Substitutions in a minibinder against a DUF6457 domain-containing protein

The target is a DUF6457 domain-containing protein from Actinomycetes.

Target sequence: MADHDGRNCSGDKAGKPPASEAEKMRIMHLWLEAVCHELNVDPDLLNDIAQPALGLISDVAHGPSRPGAPMTALALGLATQPGEGREEIASRITRLVQLARTWEAPTP

Starting binder sequence: SNETPSERFVRELAALILESARKFRSGELTREQVVGKMRENVERNFRENPGKIDDFAIKLASLLLFRLGKVLAAN

The two are predicted to dock like this:
């Protein structure tokens, strides 16, 4: 379990990258912003649903399939209809989380 | 280079997304072709780097692909 105090066991260790890792992450975030600009996608939309979406991604990667997680996210984007807001997207995320947590691959 | 498999996966995918989105908007690629390119790239990286694509890279790749999906759906 978490070791001693904050459940941040290795304390900021396991989640804290080395200096070069932190720089790579910063560059990746800047790159992500540039990609959104090129794709004409509002980066604030992702902020509205980021927490639920990240939870779904984690559930898929740790349950049904690690490579399935990014493909699930693509499918979630494809399913978005014009005019849908945060609640519709969150509803789909909730349904997919339930699926990911209960899904078992069919046996041959 | 000292690029990890996780870093390479995200870098290659981001570049492929950008190129594919431009070609989709221009009509050079269909929605199905773009999705197929994303699937092939993801499958190859996980197959060639078993156990080496970390959760952070998966999250970043997923956020990028969600945004691409919205672009594809809007057109």

Every structure and binding outcome here comes from computation rather than measurement.

Round 1 changes the binder by A to V at position 21, in helix 1, and L to A at position 72, in helix 3. A21 grazes target L39, and L72 rests against target L78. The pair seems inconsequential for predicted binding, so the starting design remains the running best. V21 gains contact with target L39 while A72 nearly loses target L78. The effects may cancel, or both may be small.

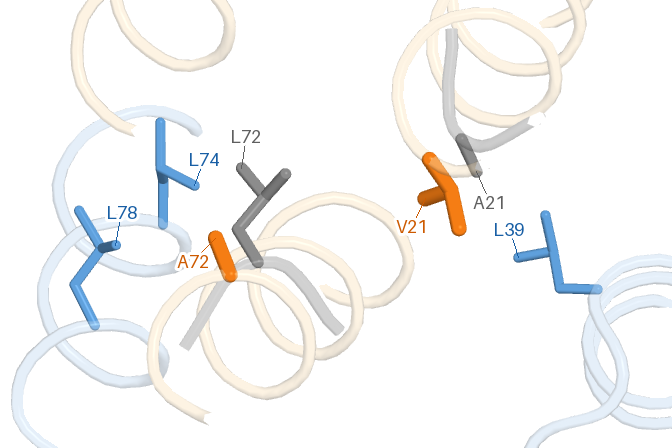
A to V at 21 and L to A at 72, with old side chains gray, new ones orange, and target L39, L74 and L78 blue. Only one of the repeated predictions is pictured each time, with dashes for its possible hydrogen bonds; only those that persist from model to model count as bonds in the text.

Round 2 tries A to L at position 14, in helix 1, and F to L at position 46, in helix 2. A14 touches target W31, and F46 lies against target R66 and P67. Per the model, binding moves downward from the running best. Binder L14 meets target V35 instead, and binder L46 keeps only target P67. Other packing is lost too, suggesting that bulk at 14 may shift the helices.

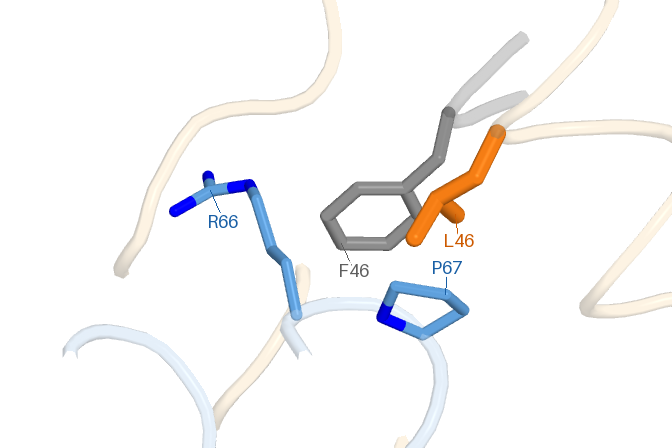
F to L at 46, beside target R66 and P67.

Round 3 makes I to V at position 17 and K to L at position 70. I17 brushes target L39, while K70, in helix 3, lies against target L45, G77 and T80. Of the variant and the running best, the better predicted binder is the variant, and both substitutions carry forward. V17 remains peripheral, and L70 sits against target L46, G77 and T80. Leucine plausibly suits this largely nonpolar patch by sparing the cost of burying a charge, though its effect is not isolated.

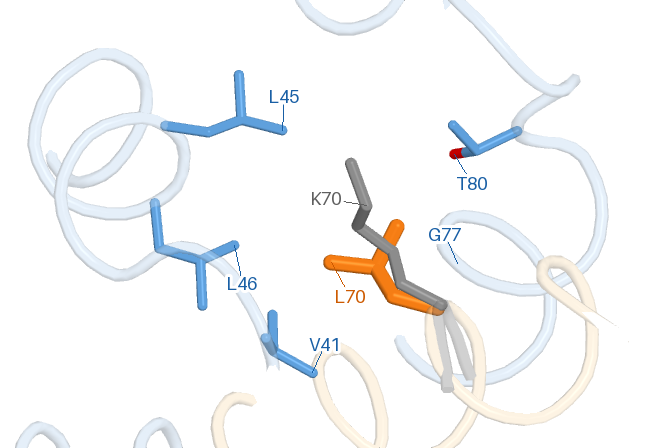
K to L at 70, among target V41, L45, L46, G77 and T80.

Round 4 puts K to R at position 59 and G to P at position 69 into helix 3. K59 contacts target L54, and G69 skims target L74, G77 and L78. Predicted affinity falls relative to the running best. R59 adds a salt bridge to target E21 and P69 presses closer to its neighbors, but binder R31, V35 and M38 lose contacts with target L74 or L78. Proline lacks the backbone NH that a helix needs, so distortion is a likely cause.

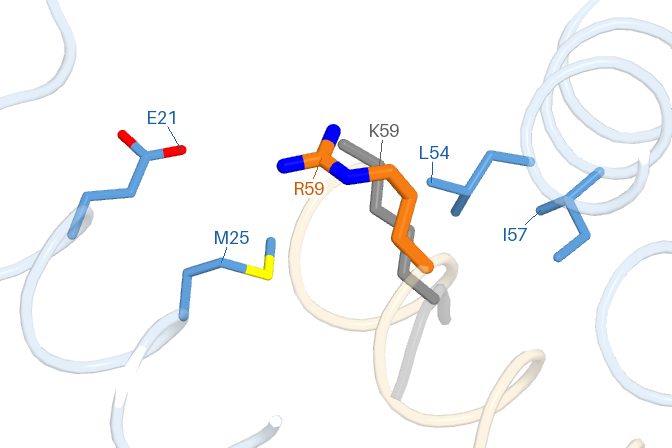
K to R at 59, near target E21, M25, L54 and I57.

Round 5 pairs V to T at position 42, in helix 2, with L to R at position 65, in helix 3. V42 touches target P67 and M71, and L65 touches target P70 and L74. With these applied to the running best, binding is expected to go down. T42 loses target M71, while R65 keeps the leucine's partners. Both bring polar groups to a nonpolar surface, which probably offers little in return for the water they shed.

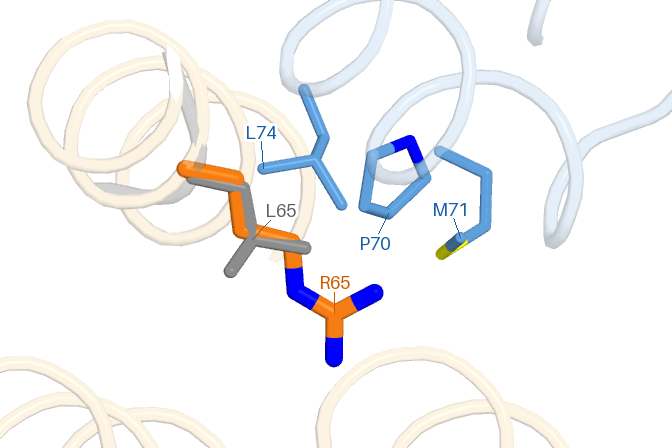
L to R at 65, beside target P70, M71 and L74.

Round 6 combines R to F at position 25, I to Q at position 53 and D to S at position 55. R25 hydrogen-bonds to the backbone of target L39, and the loop backbone at I53 bonds to target R66. D55 has a hydrogen bond to target H62 and a salt bridge to target R66. According to the prediction, this variant binds worse than the running best. F25 trades its bond for packing and Q53 adds a bond to target R66, but S55 has no steady partner. Losing the aspartate's polar anchoring is a plausible cost.

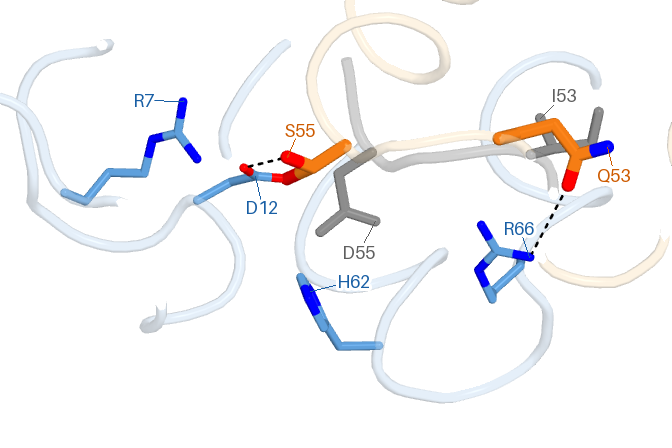
D to S at 55 and I to Q at 53, with target residues including H62 and R66.

Round 7 tests A to I at position 21 and F to Y at position 46. A21 only just reaches target L39, and F46 covers target R66 and P67. Placed in the running best, the pair seems unfavorable to predicted binding. I21 settles against target L39, while Y46 retains only target P67. Either the bulk at 21 or the added hydroxyl at 46 could be a poor fit.

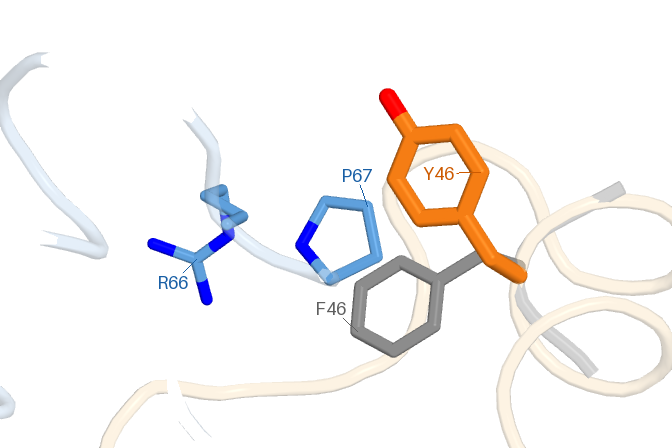
F to Y at 46, beside target R66 and P67.

Round 8 introduces D to Q at position 54, in the loop, and L to R at position 68, in helix 3. D54 grazes target R66, and L68 leans on target L74. Per the model, binding moves sharply downward from the running best. Q54 stays marginal, R68 only brushes target L39 and L74, and binder R25, R31 and V35 lose contacts. A long, charged side chain between target leucines may disrupt the surrounding packing.

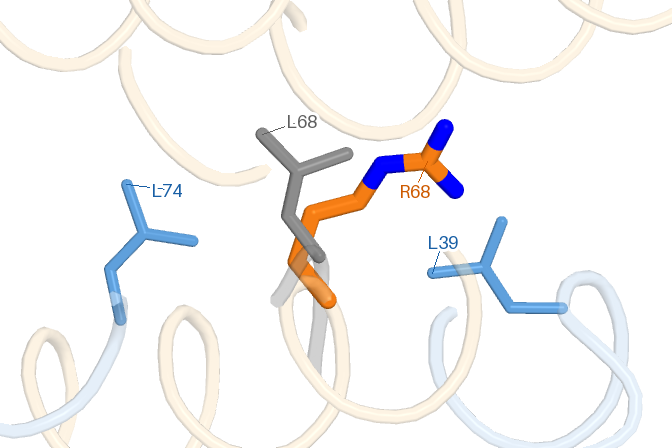
L to R at 68, with target L39 and L74.

Round 9 makes L to I at position 63 and L to Y at position 72. L63, midway along helix 3, nestles among target M28, L32, L54 and I57, and L72 meets target L78. The better predicted binder is the running best, by a wide margin. I63 keeps only target L32. Y72 still touches target L78, but binder A73 no longer does. Isoleucine branches nearer the backbone and probably fills this pocket poorly, although tyrosine's bulk may also hurt.

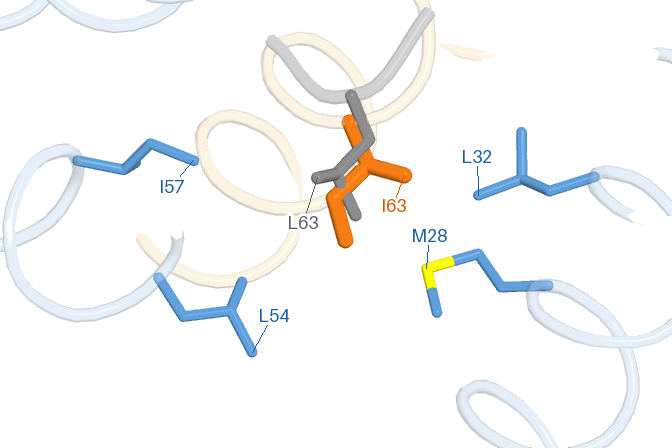
L to I at 63, among target M28, L32, L54 and I57.

Round 10 brings F to L at position 66, V to Y at position 71 and L to G at position 72. F66 spans target L46, I49, A73, L76 and G77, while V71 and L72 touch target L39 and L78, respectively. Predicted affinity stays about level, and the running best is kept. L66 gives up target I49 and G77, Y71 stays on target L39, and G72 hardly reaches target L78. A smaller hydrophobe at 66 appears tolerable, at least in this combination.

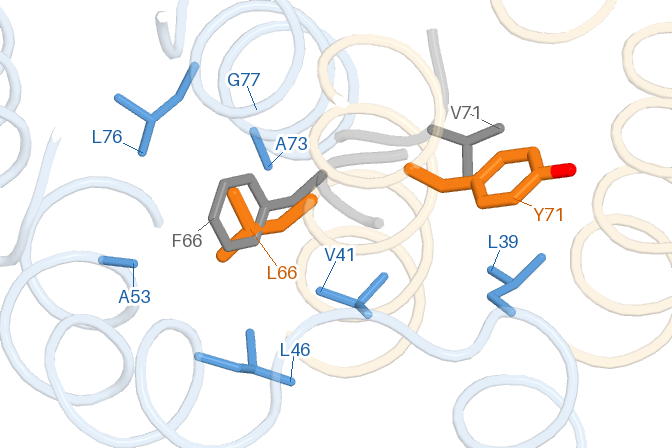
F to L at 66 and V to Y at 71, with target residues including L39, L46, A73 and L76.

Round 11 tries A to L at position 21 and L to M at position 65. A21 skims target L39, and L65 rests on target P70 and L74. If the running best takes both, binding is expected to go down. L21 engages target L39 and M65 keeps the same partners, but binder L60 loses target L32 and binder L63 loses target I57. Either longer side chain might nudge helix 3 out of place.

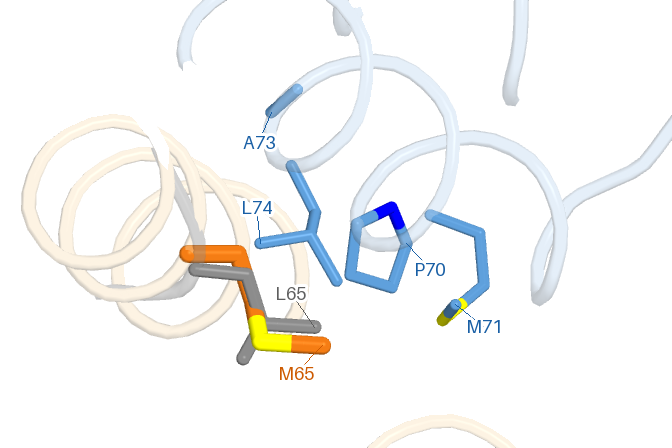
L to M at 65, near target P70, M71, A73 and L74.

Round 12 joins I to E at position 58 with L to Q at position 68. I58 lies along target R66, and L68 against target L74. The variant is predicted to bind far worse than the running best. E58 forms a salt bridge with target R66 and touches target A69, and Q68 retains target L74, but binder D55 loses its bond to target H62. Together with round 8, this suggests that polarity at 68 is costly, though E58 may also disturb the nearby, like-charged D55.

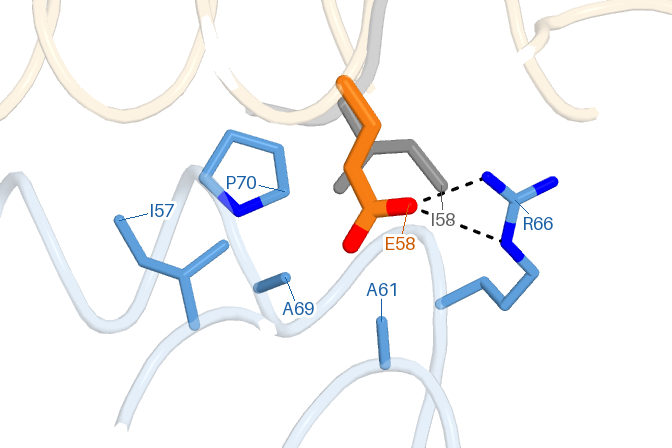
I to E at 58, with target residues including A61, R66 and A69.

Round 13 makes D to R at position 55, L to F at position 65 and V to H at position 71. D55 bonds to target H62 and R66, L65 contacts target P70 and L74, and V71 meets target L39. In the running best, the set seems unfavorable to predicted binding. F65 adds target M71 and H71 bonds to the backbone of target L39, but R55 merely grazes target H62. Reversing the charge beside target R66 likely outweighs those gains.

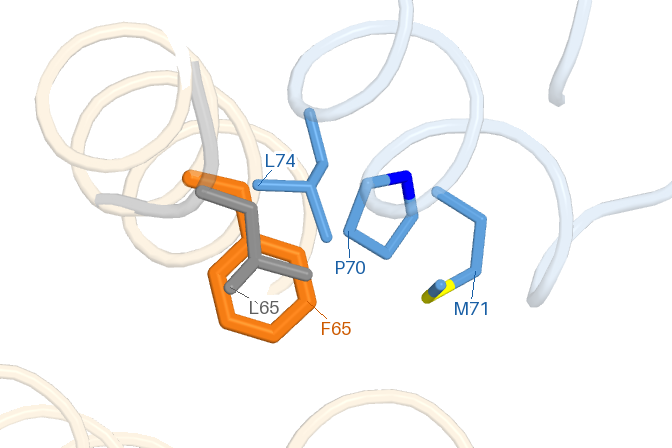
L to F at 65, beside target P70, M71 and L74.

Round 14 pairs F to L at position 46 with R to A at position 67. F46 sits on target R66 and P67, and R67, in helix 3, lies among target L32, C36 and L46. Per the model, binding moves upward, and this variant becomes the running best. Binder L46 keeps the same partners, while A67 lightly touches target V35, L39, V41 and L46. Removing a charge from a hydrophobic pocket is the likelier explanation, since the same substitution at 46 accompanied a loss in round 2.

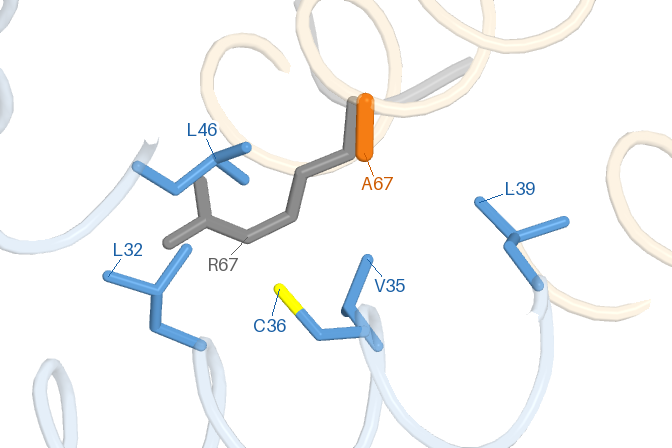
R to A at 67, among target L32, V35, C36, L39 and L46.

Round 15 applies L to F at position 46, L to E at position 60 and A to I at position 67. Binder L46 contacts target R66 and P67. L60 touches target M28 and W31, with a backbone hydrogen bond to the latter, and A67 sits loosely in its pocket. The better predicted binder is the variant, which replaces the running best. F46 keeps the leucine's partners, E60 retains only target M28, and I67 fits against target L32, V35, C36, V41 and L46. Filling that pocket without a charge plausibly helps, but the substitutions are not tested separately.

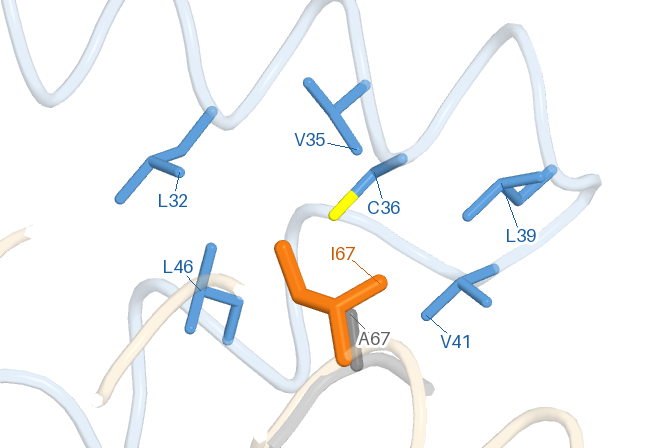
A to I at 67, among target L32, V35, C36, L39, V41 and L46.

Round 16 tests R to G at position 25 and I to V at position 53. R25 bonds to the backbone of target L39, and the backbone of I53 bonds to target R66. Predicted affinity stays about level, leaving the running best in place. G25 has no lasting target contact, suggesting that the arginine's bond is dispensable. V53 preserves its bond, which needs no particular side chain.

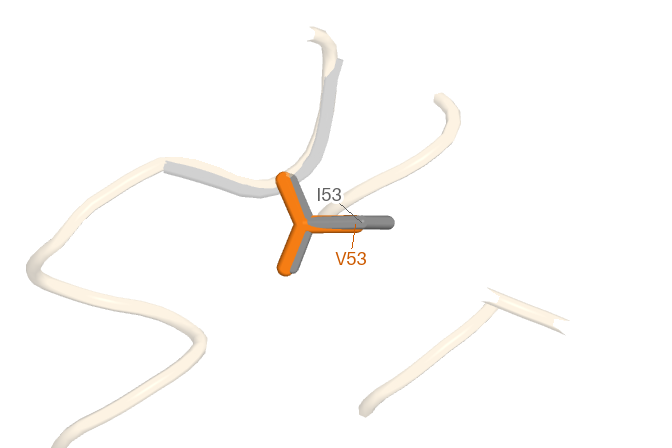
I to V at 53, with no target residue close enough to draw.

The best design overall comes from round 15 and is predicted to bind far better than the start. Its net substitutions are I to V at position 17, L to E at position 60, R to I at position 67 and K to L at position 70.

Final binder sequence: SNETPSERFVRELAALVLESARKFRSGELTREQVVGKMRENVERNFRENPGKIDDFAIKEASLLLFILGLVLAAN

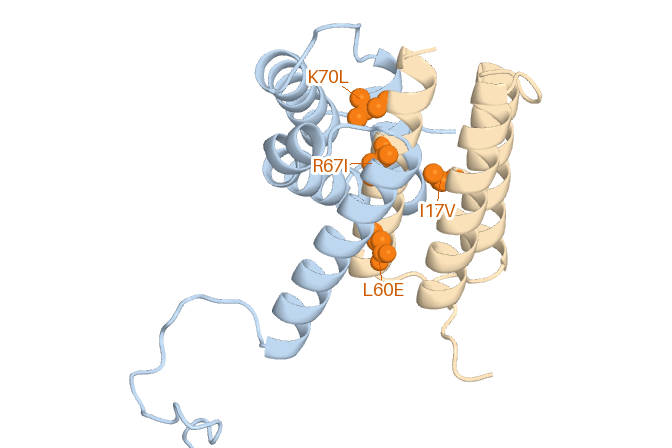
The final complex, with the target pale blue, the binder pale orange, and side chains that differ from the start as orange spheres.

Because substitutions always come in groups here, preferences at single positions are inferences. The predictions favor a largely hydrophobic face on binder helix 3, with isoleucine at 67 in the pocket around target L32, V35 and C36, and leucine at 70 by target L45 and G77. They favor keeping leucine at 63 against target L32, L54 and I57, and at 65 and 68 against target L74. Binder V42 and F46 add nonpolar support around target P67, while aspartate at 55 supplies the polar anchor to target H62 and R66.

Binder positions 25, 53, 66, 71 and 72 appear to tolerate some variation. The predictions disfavor polar residues at 68, replacing the leucines at 63 and 65, losing the negative charge at 55, proline at 69, and large side chains at 14 or 21. Overall, they favor well-fitted nonpolar packing over extra salt bridges and hydrogen bonds.